Side chains at the interface of a minibinder and a GNAT acetyltransferase

The target is a GNAT family acetyltransferase from Eubacteriales.

Target sequence: MKKIEIRKFSKVYDVRKLNINDVEMIYTFCKSNTQYYEYCGKDISTELIESDIKITPPGIPMEQKYYIGFFENNLLVAIMDLIDGYPDDNTAFIGFFMMNSQLQGTGIGSKIISEVLNYLKGKGFEMCRLGIDKDNPQSNHFWRKNGFKVVREVVQEEGTILIAERQL

Starting minibinder sequence: MKRIRRKRFRVEISGRRYYRELVYDEDGNNLDLKPVPSDNDDGEISEENYEKLLSLAYFVLKEALR

Computed backbone of the complex, before any changes:
Amino acid sequence: MKKIEIRKFSKVYDVRKLNINDVEMIYTFCKSNTQYYEYCGKDISTELIESDIKITPPGIPMEQKYYIGFFENNLLVAIMDLIDGYPDDNTAFIGFFMMNSQLQGTGIGSKIISEVLNYLKGKGFEMCRLGIDKDNPQSNHFWRKNGFKVVREVVQEEGTILIAERQL
Amino acid sequence: MKRIRRKRFRVEISGRRYYRELVYDEDGNNLDLKPVPSDNDDGEISEENYEKLLSLAYFVLKEALR
């Protein structure tokens, strides 16, 4: 397990962990991103957010999970769910990433990702892995632009998840 | 008493097709990952491919809870 210092994830934004006391803020943030939820066909709820904060991969303790917010003053700019060392010790796993809907299309998201990945590389991570909704063209464009390559598809009744990776 | 939920998915790993059912509770605990008898499942799975499959099941769980 690498010792991740989340405050070093950004030179610009204040970064902190999010918890159950932040659920209303997270709800408002996510609810404003109507295009995301239209693509996945689901609605956001506080119960889903609470679950998302708590779940980890099999065998991964909560100490390796970083459900975090990037802030400019008191404005939530982005949310990231990061797992340290899944499926192996040298891989960082991004379970969720969402930009503030008012800040999408500005290049801010790519700068956040670039700084996070550079930090992870400096900590000895060799790979970053994530999932992309096949039917969401904005996220497909974003992750491909940021150097992620699709390696696998996971097909469900409701749609397909593209598994993408970037060598660090 | 927690409710039990199920989600099916299929995936190809190293040229082999797998069809699985994720069994989980309403809090997101992964309770089981079972093969689904189907023409879309090529049968036996190596330990290496099982670990890859297990890592993909977490994506399915996150989507089902989100």
């Amino acid at each position: 397990m690498k010792k991740i210092e989340i405050r070093k994830f950004s030179k610009v934004y204040d970064v902190r962990k999010l918890n159950i006391n932040d659920v209303e803020m997270i709800y408002t943030f996510c609810k404003s991103n109507t295009q995301y939820y239209e693509y996945c066909g689901k609605d956001i709820s506080t119960e889903l957010i609470e679950s998302d904060i708590k779940i980890t991969p099999p065998g991964i303790p909560m100490e390796q999970k970083y459900y975090i917010g990037f802030f400019e003053n008191n404005l939530l700019v982005a949310i990231m769910d990061l797992i340290d060392g899944y499926p192996d010790d040298n891989t960082a796993f991004i379970g969720f990433f969402m930009m503030n809907s008012q800040l999408q299309g500005t290049g801010i998201g790519s700068k956040i990702i670039s700084e996070v990945l550079n930090y992870l590389k400096g900590k000895g991570f060799e790979m970053c892995r994530l999932g992309i909704d096949k039917d969401n063209p904005q996220s497909n464009h974003f992750w491909r632009k940021n150097g992620f390559k699709v390696v696998r598809e996971v097909v469900q009744e409701e749609g397909t998840i593209l598994i993408a990776e970037r060598q660090l | 008493m927690k409710r039990i939920r199920r989600k099916r998915f299929r995936v190809e790993i190293s040229g082999r097709r797998y069809y699985r059912e994720l069994v989980y509770d309403e809090d997101g605990n992964n309770l089981d990952l079972k093969p689904v008898p189907s023409d879309n499942d090529d049968g036996e799975i190596s330990e290496e491919n099982y670990e890859k499959l297990l890592s993909l099941a977490y994506f399915v769980l996150k989507e089902a809870l989100r």

All structures and binding outcomes here are computed predictions, not measurements.

The first design carries K7N/N30V and is predicted to bind more tightly than the starting sequence. On the binder's first strand, K7 packs against target E158 and forms a salt bridge with it, whereas asparagine hydrogen bonds to target Q156. In a binder loop, N30 only grazes target P58, while valine settles against its nonpolar ring. Binder Y58, in the helix, also gains hydrogen bonds to target K65 and D81 and packing against I83. Either mutation could be responsible, and both are carried forward.

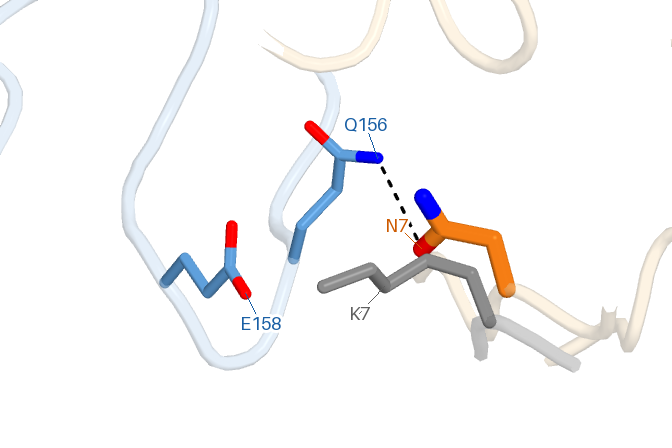
K7N beside target Q156 and E158, with the old side chain in gray, the new one in orange and target residues in blue. Dashes in these pictures mark polar contacts in a single prediction; the text goes by what most predictions agree on, which may be fewer bonds.

After R10P, predicted binding deteriorates sharply from the best design so far. Binder R10 lies against target V155, and their backbones share a hydrogen bond. The proline variant cannot be placed reliably on the target. Proline lacks a backbone NH and fits poorly in a strand, so it probably disrupts this pairing.

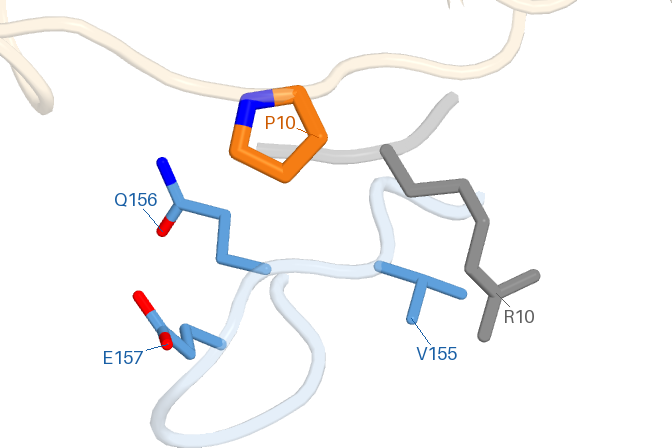
R10P with target V155, Q156 and E157.

With Y58S, the binder is expected to hold the target less firmly. Binder Y58 nestles among target I55, T56, P57, I83, Y86 and F93 and hydrogen bonds to K65 and D81, a setting that suits a large ring with a polar tip. Serine keeps only the contacts with Y86, and binder K62 also loses its salt bridge to target D52. Serine seems too short to fill the pocket, and tyrosine stays.

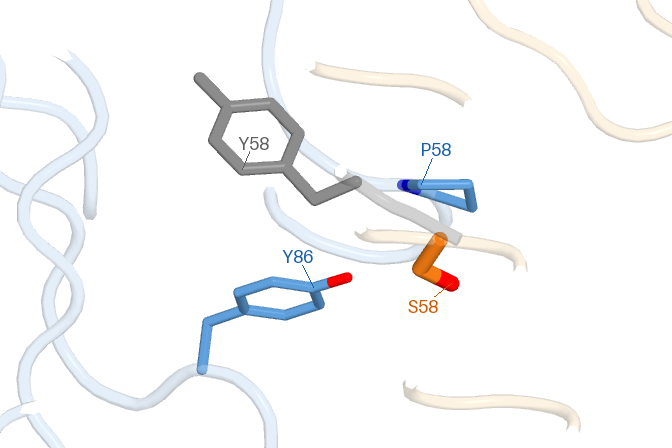
Y58S near target P58 and Y86, with the old binder laid onto the new pose.

The next design, I13D/K62R, is predicted to be a much looser binder than the best design so far, and it yields no trustworthy bound structure. Strand residue I13 had rested against target R152, while helix residue K62 formed salt bridges with target D52 and D81. Aspartate removes a hydrophobic surface, and arginine keeps the charge but has a bulkier tip. Either could be the problem, and neither is kept.

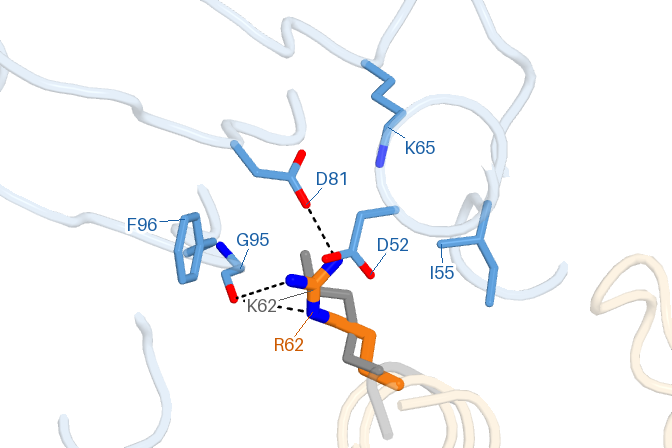
K62R among target D52, I55, K65, D81, G95 and F96.

Modelled binding falls steeply after F9V. Binder F9 extends from the first strand to pack against target V154, and with valine there is no dependable model of the complex. Valine is hydrophobic and comfortable in strands, which suggests that those qualities alone cannot replace the ring.

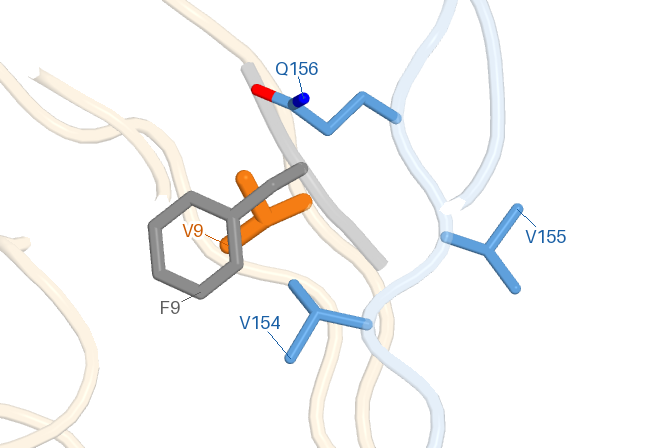
F9V beside target V154, V155 and Q156.

With Y58T/L61F, the predicted hold on the target is far weaker, and the binder's placement becomes uncertain. Threonine removes the ring from the tyrosine pocket, while phenylalanine adds bulk a helical turn away, where binder L61 meets target I55. The serine result makes the loss of Y58 a likely contributor, though the effects cannot be separated.

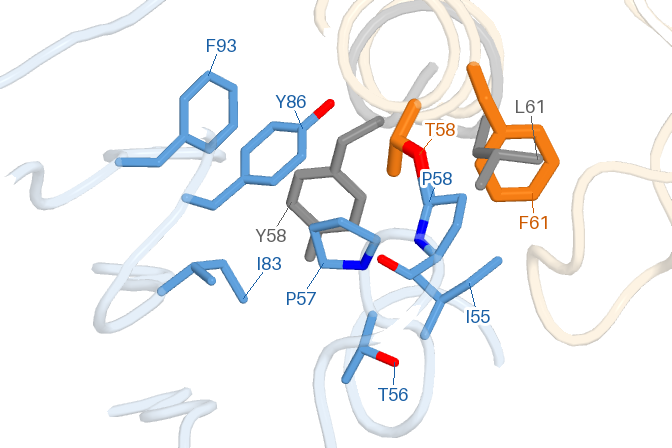
Y58T/L61F with target I55, T56, P57, P58, I83, Y86 and F93.

F9Q gives a much looser predicted binder than the best design so far, with no reliable bound arrangement. Glutamine reaches further than valine, but its polar amide is probably a poor substitute for an aromatic face against target V154.

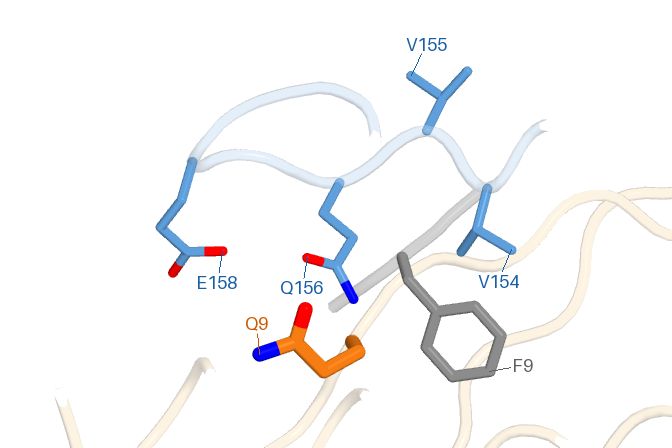
F9Q near target V154, V155, Q156 and E158.

Computed binding deteriorates after K62N. Asparagine hydrogen bonds to the backbone of target G95 but gives up the salt bridges to D52 and D81. Binder Y58 also loses its hydrogen bonds to target K65 and D81. A short, neutral side chain appears to serve this acidic patch less well, so lysine stays.

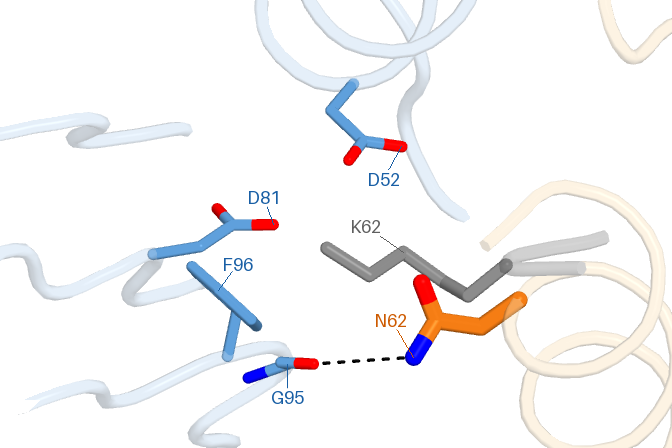
K62N with target D52, D81, G95 and F96.

With F59P, the binder is predicted to hold the target far more firmly. In the binder helix, F59 contacts target F93, L130, G131, I161 and I163, of which proline retains F93 and I163. Binder L56 gains packing against target R152, and binder A57 gains a backbone hydrogen bond to target Y86. Against that, binder Y58 loses its bond to the target I55 backbone, and binder E63 approaches the like-charged target D133.

Proline usually disrupts helices, and these contacts do not fully explain so large a gain. One possibility is that its compact, rigid ring lets the neighboring residues seat better. This becomes the best design so far.

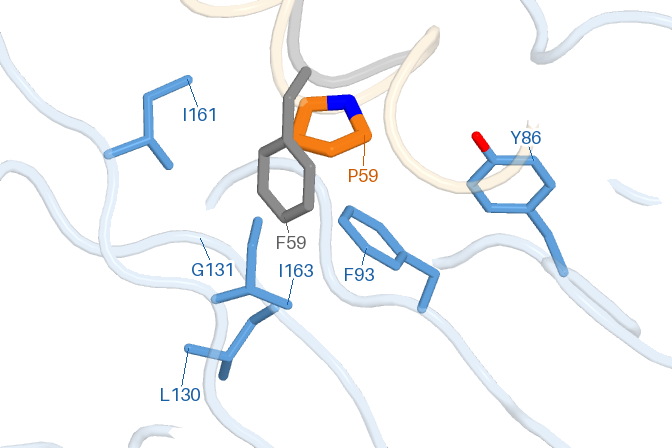
F59P among target Y86, F93, L130, G131, I161 and I163.

Adding A57V produces a tighter predicted binder than the best design so far. Like alanine, valine at this helix position touches target P58 and makes a backbone hydrogen bond to target Y86. Its extra methyl groups may cover the P58 ring more fully, and nearby binder S55 gains a hydrogen bond to target R129. The mutation is carried forward.

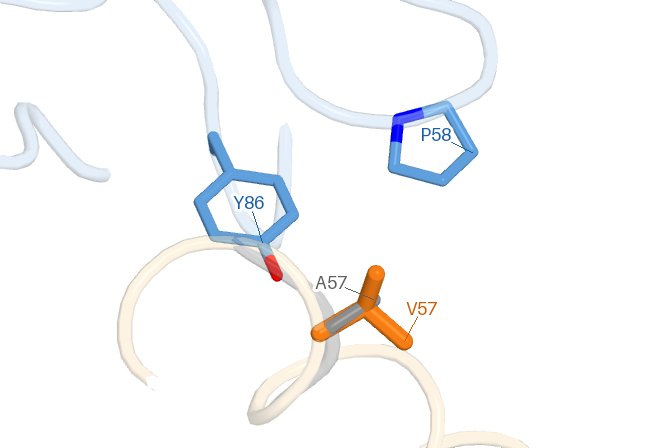
A57V beside target P58 and Y86.

Predicted binding remains comparable after E63Q. Glutamine at this helix position removes the negative charge near target D133, keeps the packing on I161, and exchanges a backbone hydrogen bond to target K42 for a hydrogen bond to Q156. The gains and losses may cancel, and E63 stays.

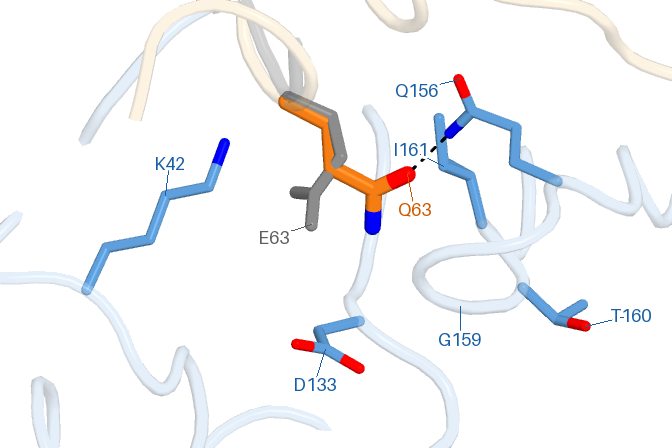
E63Q with target K42, D133, Q156 and I161.

With E12Q, the binder is expected to hold the target about as firmly. This strand residue bonds to target R152 through its backbone, which glutamine does just as glutamate did. The mutation is not kept.

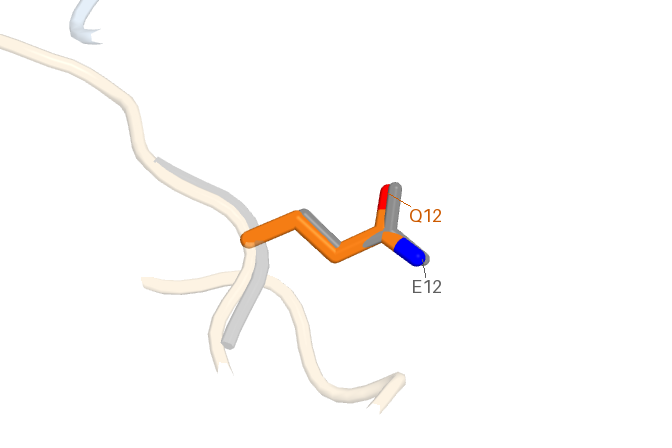
E12Q, with no target residue close enough to be drawn.

The Y58A/K62N design is computed to bind much more loosely than the best design so far. Alanine still touches target P57, Y86 and F93, but loses the packing on I55, T56 and I83 and the hydrogen bonds to K65 and D81. Asparagine again trades the salt bridges for a bond to the target G95 backbone. Given the earlier single mutations at these positions, both losses probably contribute.

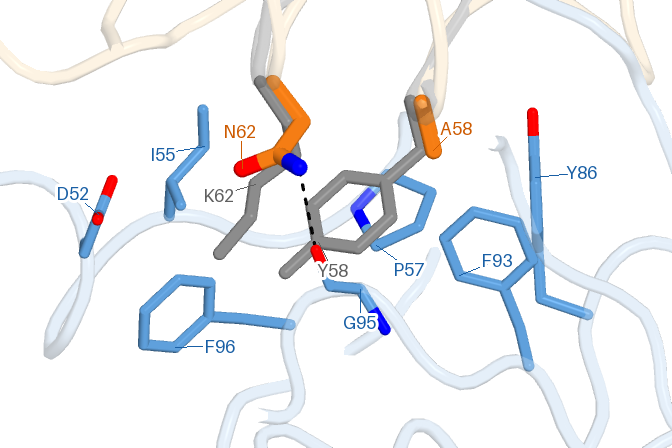
Y58A/K62N among target D52, I55, P57, Y86, F93, G95 and F96.

Modelled binding stays about level after N7S/R66E. Serine preserves the hydrogen bond to target Q156. At the binder's C terminus, R66 bonds to target Y36 and K42 and lies against F96, whereas glutamate only brushes that surface. Binder E63 picks up packing on target Q156. The arginine contacts may be worth little at a flexible chain end, although compensation is possible. Neither mutation is carried forward.

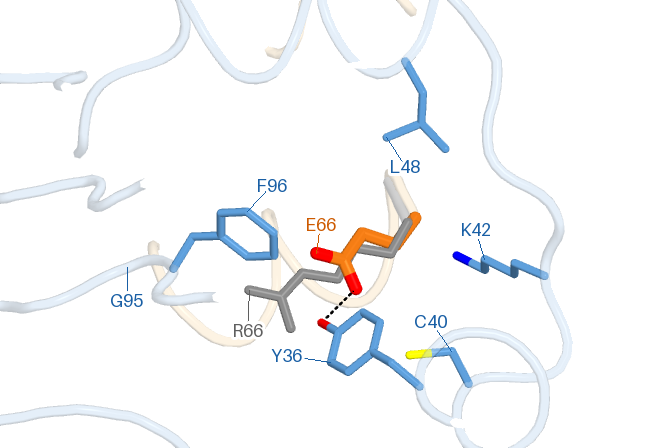
R66E near target Y36, K42, L48 and F96.

With F9M, the predicted grip on the target is far weaker. Methionine still packs against target V154, so the contacts alone do not explain the drop. Together with the valine and glutamine results, it suggests that this position depends on the size and flat, rigid shape of phenylalanine.

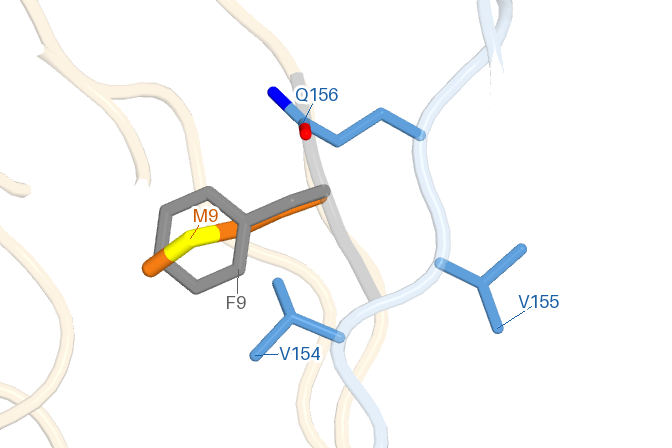
F9M beside target V154, V155 and Q156.

E12K gives a binder predicted to be about as tight as the best design so far. The backbone hydrogen bond to target R152 survives the charge reversal. Since negative, neutral and positive residues fare alike, this side chain probably contributes little to the interface. E12 stays.

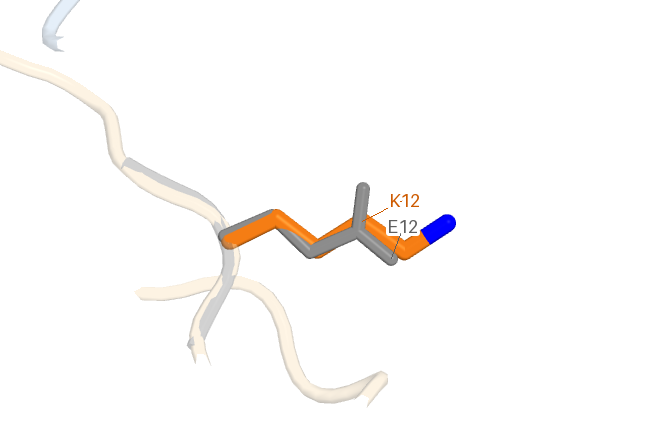
E12K, with no target residue near enough to appear.

Computed binding is little changed after V60I. In the binder helix, V60 only skims target V154, Q156 and I161, and the larger isoleucine packs against V154. Binder E63 and A64 gain hydrogen bonds to target Q156 and K42 respectively, while binder V30 loses its packing on target P58. The added contacts bring no clear benefit, and valine stays.

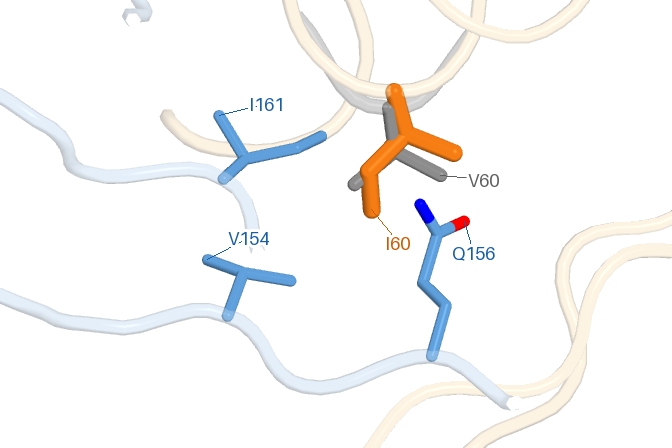
V60I with target V154, Q156 and I161.

The best design overall carries K7N/N30V/A57V/F59P. Its interface is modelled with confidence, and it is predicted to bind far better than the starting design.

Final sequence: MKRIRRNRFRVEISGRRYYRELVYDEDGNVLDLKPVPSDNDDGEISEENYEKLLSLVYPVLKEALR

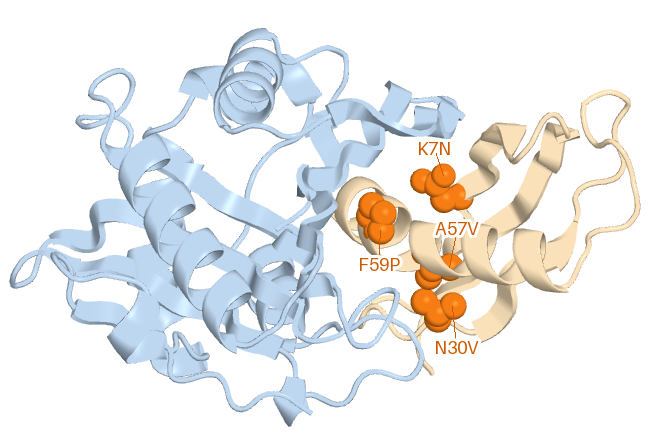
The whole final complex, with the target in pale blue, the binder in pale orange and side chains that differ from the start as orange spheres.

The predictions favor a binder that meets this target with both a strand and a helix. On the strand, they favor phenylalanine at position 9 against target V154, and a backbone at position 10 that can pair with target V155. On the helix, they favor tyrosine at 58 to fill the pocket around target I83, Y86 and F93, and lysine at 62 to reach target D52 and D81. Compact nonpolar residues suit the positions flanking the tyrosine, with valine at 57 against target P58 and, above all, proline at 59 against target F93 and I163. Binder N7 and V30 are supported only as a pair.

Binder positions 12, 60 and 63 tolerate the substitutions tried, as do 7 and 66 when changed together. The predictions argue against proline at 10, the I13D/K62R combination, a short neutral residue at 62, and giving up the aromatic ring at either 9 or 58.